# A helical minibinder against an Alistipes relaxase domain protein

The target was a relaxase/mobilization nuclease domain-containing protein from Alistipes.

Target sequence: MVANIRSDSSPGGALYYNKEKVDKDEAEILYWQKMLEPYDKRGRLDIDACMESFRPYLEANRRTSNTVSHVSLNPSPEDKLTDEQLREVAREYMERMGYGNQPYIVFKHKDISREHLHIVSLRVDENGHKISDSYDLSCPAVL

Starting binder, 80 residues: MTIKELLEMLKNIKSKKDALKFYSEMMDFIKEKGGKNKEVAKKLLKNFMKIVKKFLENGEYEVKESDIYDFEDLFNELAQ

Predicted complex (target, then binder):
């Protein structure tokens, strides 16, 4: 499993990227939590519902910049995972990263020979603390 | 979480942190009901954002009884 993590100041960019893929049938919504149902009337991505679901966290934590997390997860090419197995991979990854109580949405991308995941969430937890990613070792005692 | 338990959480919100904890539980409740009434869910979120805004404006805001009744009506509608 290879993870690639990006931060952004607004969820709009990450959501529009995934919406473009969904509209082309190159991705689909796989899972969401702690959000309004993210489907519009046509079964596509409802960006407004996603933005409104993120708004409580964004409004509550105005001091923090780069509040958006956009993760791509790439399973090993040899693994043939079902959608349910992919949901569990996403949930376990997010739990390990400290996002278990965060609103997030998972997209399965299938626009090439290999399926992979994109996850959009917020780096600010309910206590106002920045959620550290696994590659940012800010405490020397960890090393 | 039951509607009664959610309303009790709402009554006891004292901070933005408490409000976000309630939000997390409210969204779990909405999803558990299948998300079939998205318009009711949007109203719940709109009412909740009004509360968050008051905490941002006033620092120390207590949830009003009328807010409790509004949430109760919406939760009951969602659970039908």
């Amino acid at each position: 499993m290879v993870a690639n993590i990006r931060s952004d100041s607004s969820p709009g960019g990450a959501l529009y990227y995934n919406k473009e893929k969904v509209d082309k049938d190159e991705a689909e919504i796989l899972y969401w939590q702690k959000m309004l149902e993210p489907y519009d009337k046509r079964g596509r991505l409802d960006i407004d519902a996603c933005m409104e679901s993120f708004r409580p966290y964004l409004e509550a934590n105005r001091r923090t910049s780069n509040t958006v997390s956009h993760v791509s997860l790439n399973p090993s090419p040899e693994d043939k995972l079902t959608d349910e197995q992919l949901r569990e991979v996403a949930r376990e990854y997010m739990e390990r990263m400290g996002y278990g109580n965060q609103p997030y949405i998972v997209f399965k991308h299938k626009d090439i020979s290999r399926e992979h995941l994109h996850i959009v969430s917020l780096r600010v937890d309910e206590n106002g603390h920045k959620i550290s990613d696994s590659y940012d070792l800010s405490c020397p005692a960890v090393l | 979480m039951t509607i009664k338990e959610l309303l009790e959480m709402l009554k006891n919100i004292k901070s933005k942190k408490d409000a976000l904890k309630f939000y997390s539980e409210m969204m779990d409740f909405i999803k558990e009901k299948g998300g079939k009434n998205k318009e009711v869910a949007k109203k719940l979120l709109k009412n909740f954002m009004k509360i968050v805004k008051k905490f941002l404006e006033n620092g120390e805001y207590e949830v009003k009884e009328s807010d409790i009744y509004d949430f109760e009506d919406l939760f009951n509608e969602l659970a039908q």

All structures here were modeled, and every statement about binding is a prediction from a computed interface, not a measurement.

The binder met the target with helices 2 and 3. Helix 2 ran from target N127 and E126, across the target helix bearing P56, Y57 and A60, to W32 and the loop at K34. Helix 3 lay along that same target helix and reached target L36, E37, Y39 and D46. Each trial was compared with the template, the best design up to that point.

## Helix 3 and the target helix

Trial 1 combined K16T and L56I. Binder K16 had rested against target A60 and hydrogen-bonded to its backbone, while binder L56 lay against target E59. The pair was predicted to boost binding and became the template. T16 only grazed A60, and I56 kept the E59 contact. The lysine's hydrogen bond therefore seemed dispensable, but the contacts did not explain the gain.

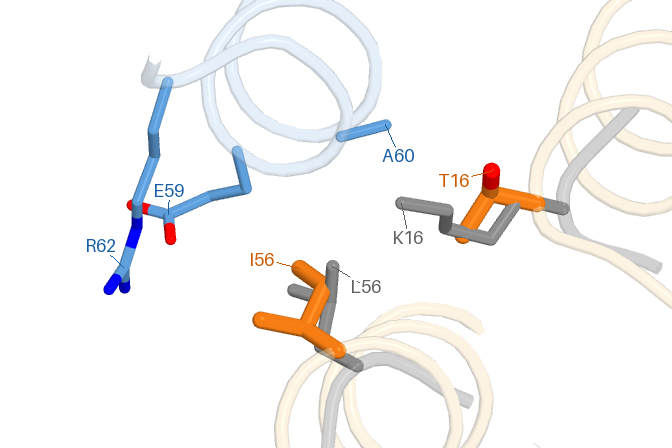
Binder replacements K16T and L56I near target E59, A60 and R62, with old side chains gray, new ones orange and target residues blue. These views use one predicted model apiece and draw its polar contacts as dashes; the discussion ignores those that don't recur across predictions.

Trial 2 made the replacement E39K on helix 3, where the glutamate had no lasting contact with the target. Predicted binding diminished. The lysine made no contact either, so any effect of reversing the charge was presumably indirect.

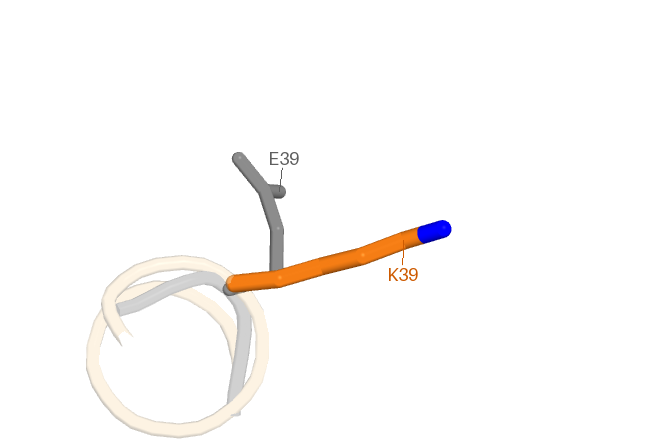
Binder replacement E39K, with no target residue close enough to be drawn.

Trial 3 paired L45W with F48L. Binder L45 had sat against target L36 and E52, and F48 against target P56. Together they were predicted to diminish binding. W45 added contact with R55 and a hydrogen bond to the E52 backbone, and binder K42 formed a salt bridge with E52. However, L48 fell short of P56, binder M49 lost R55 and E59, and binder K38 lost its bond to E37. Reduced cover of the target helix may have outweighed the new polar contacts.

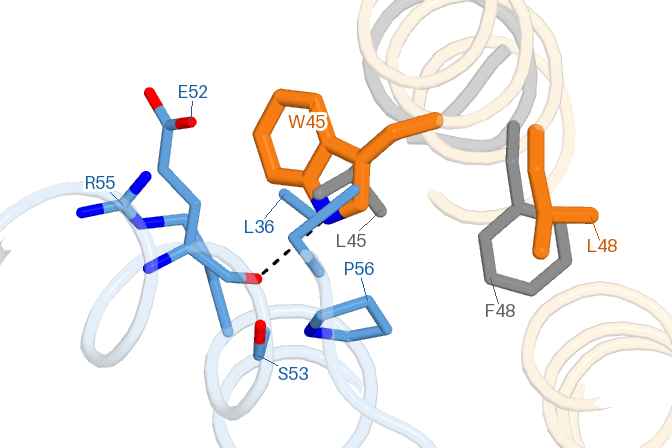
Binder L45W and F48L beside target L36, E52, S53, R55 and P56.

## Helix 2, from target N127 to W32

In trial 4, K17L came with L20Q. Binder K17 had touched target N127, and L20 had nestled among target P56, Y57, A60 and E126. The model predicted sharply diminished binding. L17 shifted to E126, which binder K21 no longer touched, and Q20 kept only Y57. A polar amide probably suited this largely nonpolar patch poorly, though K17L may have contributed.

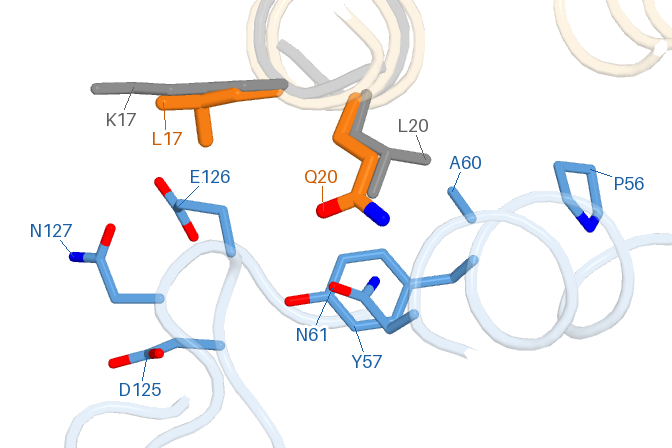
Binder K17L and L20Q near target P56, Y57, A60, E126 and N127.

Trial 5 introduced K31F. The binder lysine had leaned on target W32 and donated a hydrogen bond to its backbone. This replacement was predicted to diminish binding. Phenylalanine still touched W32 but had no side-chain donor, a likely reason for the drop.

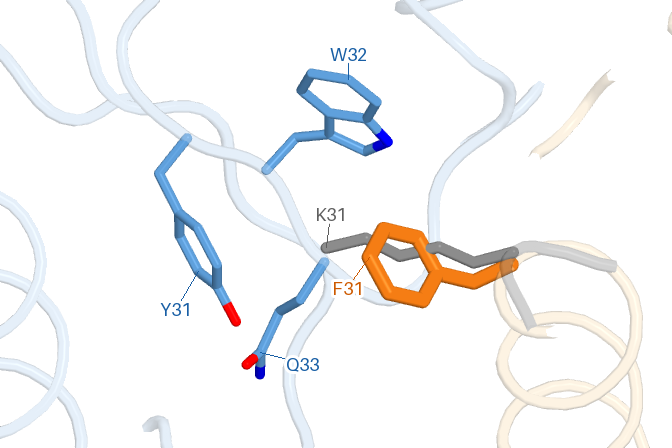
Binder K31F beside target Y31, W32 and Q33.

Trial 6 replaced the same W32-bonded lysine with tyrosine, K31Y. Computed binding again diminished. Y31 merely brushed W32, and its hydroxyl did not restore the bond. Both results suggested that this strand backbone was better served by a flexible donor than by a rigid ring.

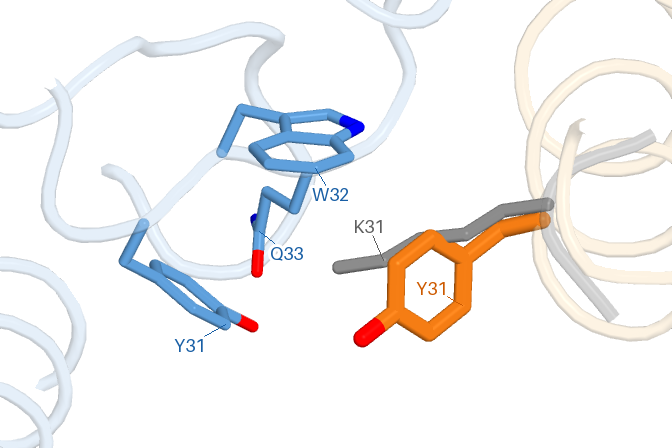
Binder K31Y next to target Y31, W32 and Q33.

## Around target P56 and the K34 loop

Trial 7 made V52L on helix 3, where the valine had not been in steady reach of the target. The replacement was predicted to boost binding and joined the template. L52 reached target P56, and binder I56 gained contact with A60. The longer aliphatic side chain probably filled a gap beside the nonpolar proline ring.

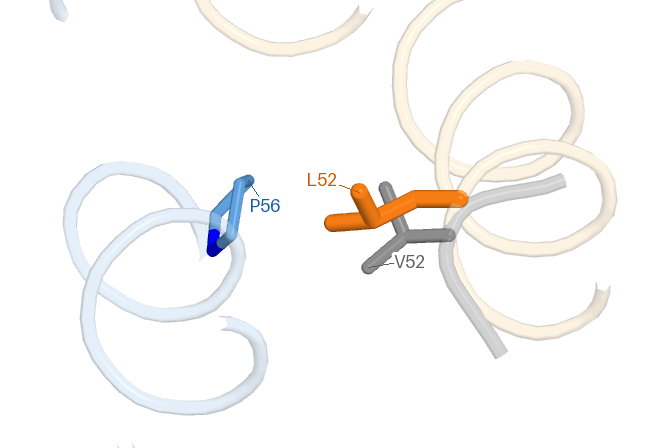
Binder V52L beside target P56.

Trial 8 combined K38F, M49K and L52Y. Binder K38 had hydrogen-bonded to the backbone of target E37 and Y39 and formed a salt bridge with D46. Binder M49 had covered target R55, P56 and E59, and L52 had touched P56. The set diminished predicted binding. F38 traded its polar network for contact with L36. K49 and Y52 bonded to the backbone of target E52 and P56 respectively, but K49 brought positive charge near R55, and binder I56 lost A60. The lost network and the repulsion were both plausible causes.

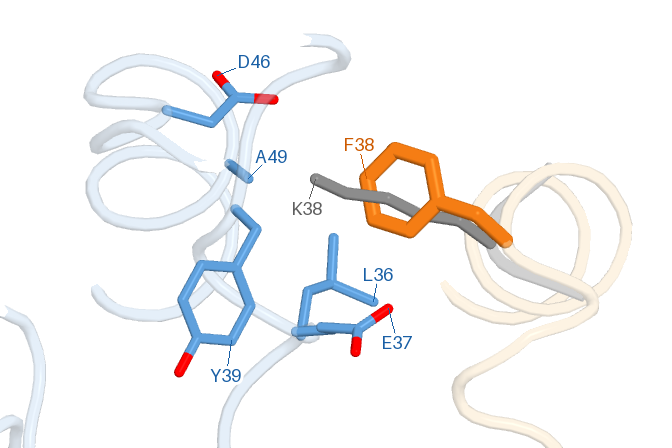
Binder K38F among target L36, E37, Y39, D46 and A49.

Trial 9 joined M27Y to K42L. Binder M27 had stretched along target K34, M35 and L36, which K42 only skimmed. Binding was predicted to diminish steeply. Y27 hydrogen-bonded to the K34 backbone but lost L36, and L42 remained marginal. Contacts from binder K21 to E126, D28 to K34 and M49 to R55 also loosened, suggesting that the ring may have disturbed how the binder sat, although K42L was not tested separately.

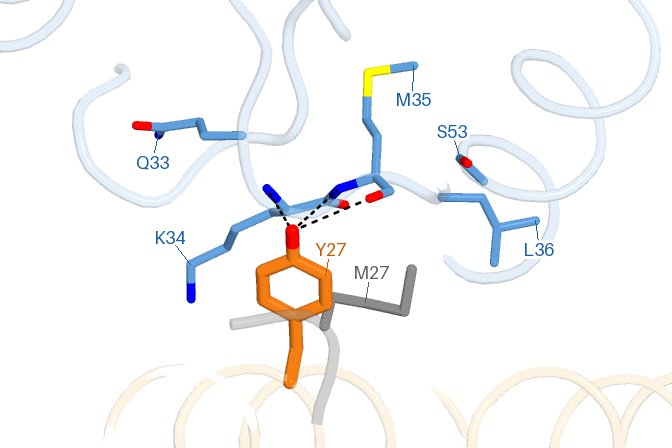
Binder M27Y against target Q33, K34, M35, L36 and S53.

Trial 10 paired K21F with L52K. Binder K21 had rested on target E126, and L52 on target P56. A large drop in binding was predicted. F21 lost touch with the target. K52 reached P56 and A60 and bonded to the P56 backbone, but binder I56 lost both E59 and A60. Like tyrosine, lysine at position 52 may have crowded out its neighbor.

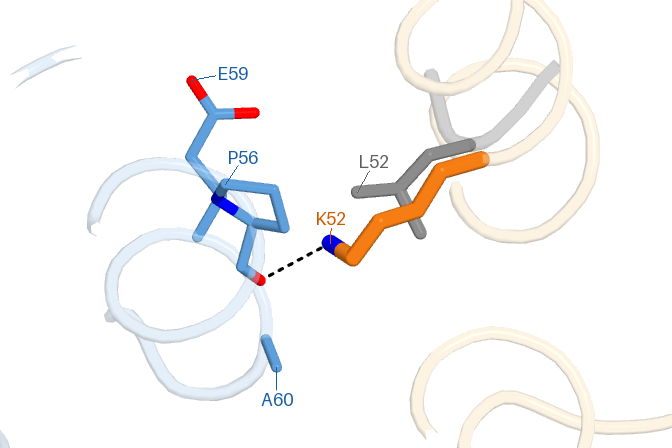
Binder L52K near target P56, E59 and A60.

Trial 11 made M27F alone, replacing the binder methionine that lay along target K34, M35 and L36. It was predicted to diminish binding. F27 preserved those contacts, binder Y23 gained a bond to the K34 backbone, and binder K42 settled against L36. Binder D28, however, no longer fitted closely against K34. That loss had also accompanied tyrosine, hinting that flexible methionine fitted this loop better than a ring.

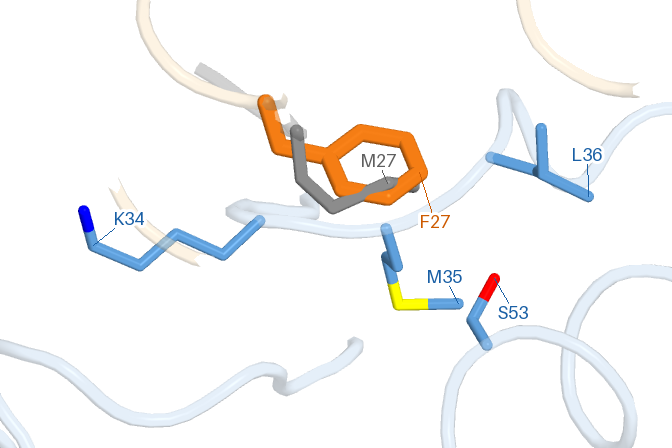
Binder M27F beside target K34, M35, L36 and S53.

## The polar contacts of helix 2 and the edge at target L36

Trial 12 combined L20I, D28K and A41T. Binder L20 had touched target P56, Y57 and E126, D28 had formed a salt bridge with target K34, and A41 had grazed target L36. The combination was predicted to diminish binding greatly. I20 kept its partners and added A60, and binder K21 and S24 gained hydrogen bonds to N127 and E126. But K28 lost K34, and binder K38 lost its E37 bond, while T41 stayed peripheral. Turning a salt bridge into a pair of like charges was the likeliest cause, though it was not isolated.

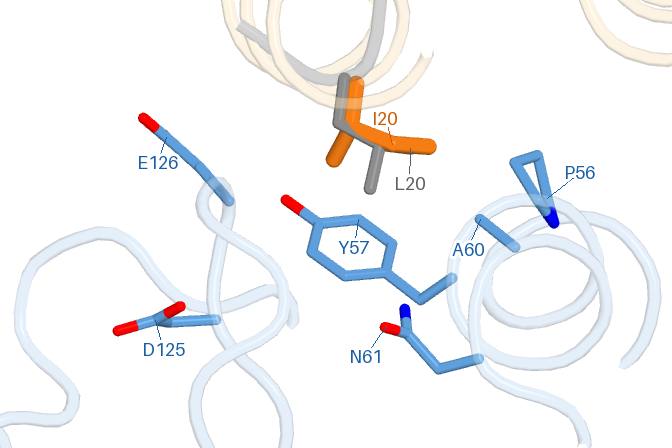
Binder L20I among target P56, Y57, A60, N61 and E126.

Trial 13 brought together I13A, K17Q and E25K. Of the old binder residues, only K17 had held a target contact, with N127. These replacements boosted predicted binding and were carried into the template. Q17 stayed against N127, while A13 and K25 remained clear of the target. Binder K21 gained a hydrogen bond to N127, and L20 lost Y57. The new bond may have helped, but no single replacement could be credited.

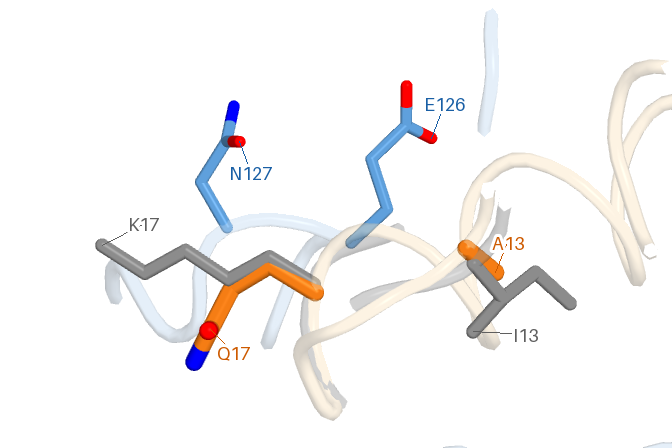
Binder K17Q and I13A, with target E126 and N127.

Trial 14 paired Y23F with D28E. Binder Y23 had covered target P56 and Y57 and hydrogen-bonded to the S53 backbone, while D28 was salt-bridged to target K34. The prediction was for diminished binding. E28 kept the bridge and F23 kept the ring contacts, but the S53 bond disappeared with the hydroxyl. Binder S24 gained a bond to E126, and M49 lost E59. The missing hydroxyl was the simplest explanation, although the longer acid could have mattered too.

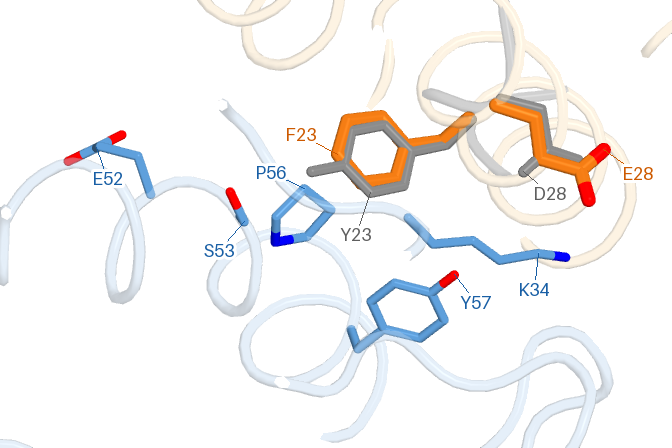
Binder Y23F and D28E near target K34, E52, S53, P56 and Y57.

Trial 15 made K21F alone. The binder lysine now lay against target E126 and hydrogen-bonded to N127. Modeled binding diminished. F21 scarcely reached E126 and could not bond to N127. As in trial 10, a nonpolar ring seemed a poor partner for this acidic, polar loop.

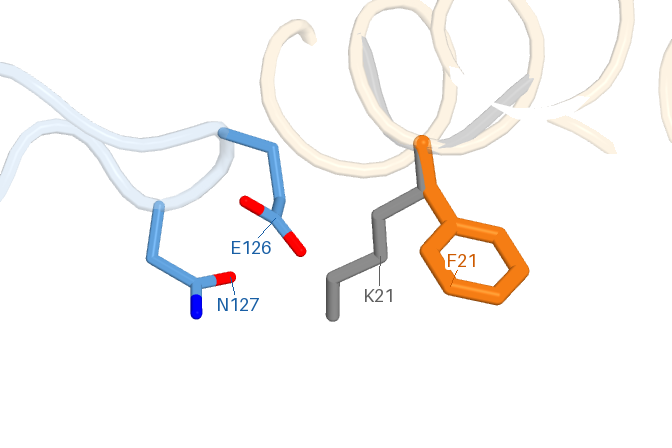
Binder K21F beside target E126 and N127.

Trial 16 made A41V, where the binder alanine had only brushed target L36. This was predicted to diminish binding. V41 came into no firmer contact, and although binder T16 gained A60, binder K38 lost its links to E37, Y39 and D46. Threonine here had also coincided with a lost K38 bond, so a branched side chain may have displaced that lysine.

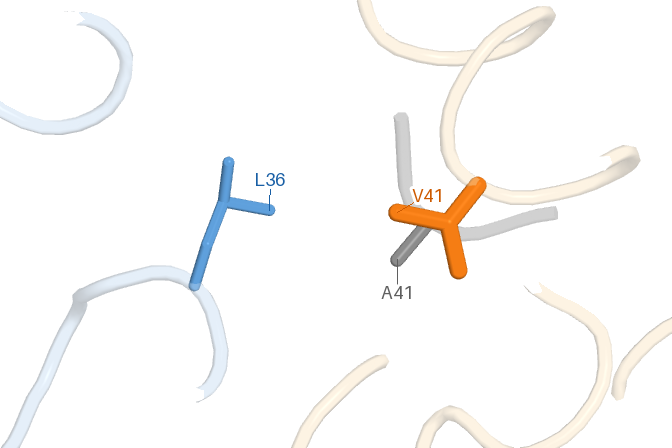
Binder A41V next to target L36.

## The resulting interface

The best design came from trial 13 and carried I13A, K16T, K17Q, E25K, V52L and L56I. It was predicted to bind far better than the starting design, with a confidently modeled interface.

Final sequence: MTIKELLEMLKNAKSTQDALKFYSKMMDFIKEKGGKNKEVAKKLLKNFMKILKKFIENGEYEVKESDIYDFEDLFNELAQ

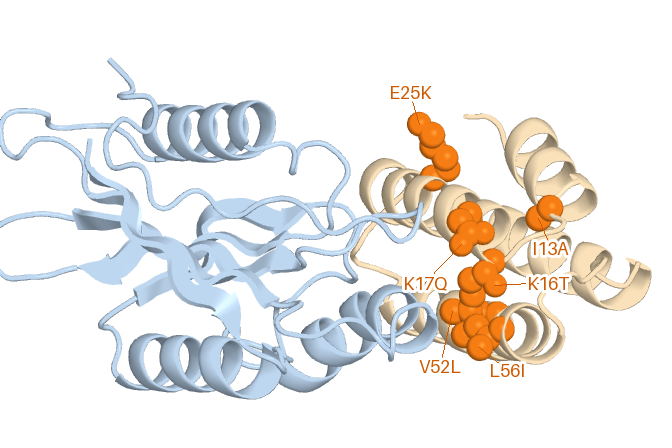
The final complex, with the target pale blue, the binder pale orange and the side chains that differ from the start as orange spheres.

The predictions favored nonpolar cover of the target helix around P56 and A60, supplied by binder L20, Y23, F48, M49, L52 and I56. Position 52 did best with leucine, and Y23 added a hydroxyl for the S53 backbone. Along the target's K34 to L36 loop, they favored flexible methionine at binder position 27, with L45 nearby and an acid at 28 facing K34.

Around that core, the models preferred binder lysines at 21 for target E126 and N127, at 31 for the W32 backbone, and at 38 for E37, Y39 and D46, with a small alanine at 41. They disfavored aromatic rings at binder positions 21, 27 and 31, valine at 41 and lysine at 39. Less certainly, because these came in combinations, they argued against glutamine at 20 and positive charge facing target K34 or R55. Extra hydrogen bonds did not improve predicted binding when established packing or salt bridges were given up for them.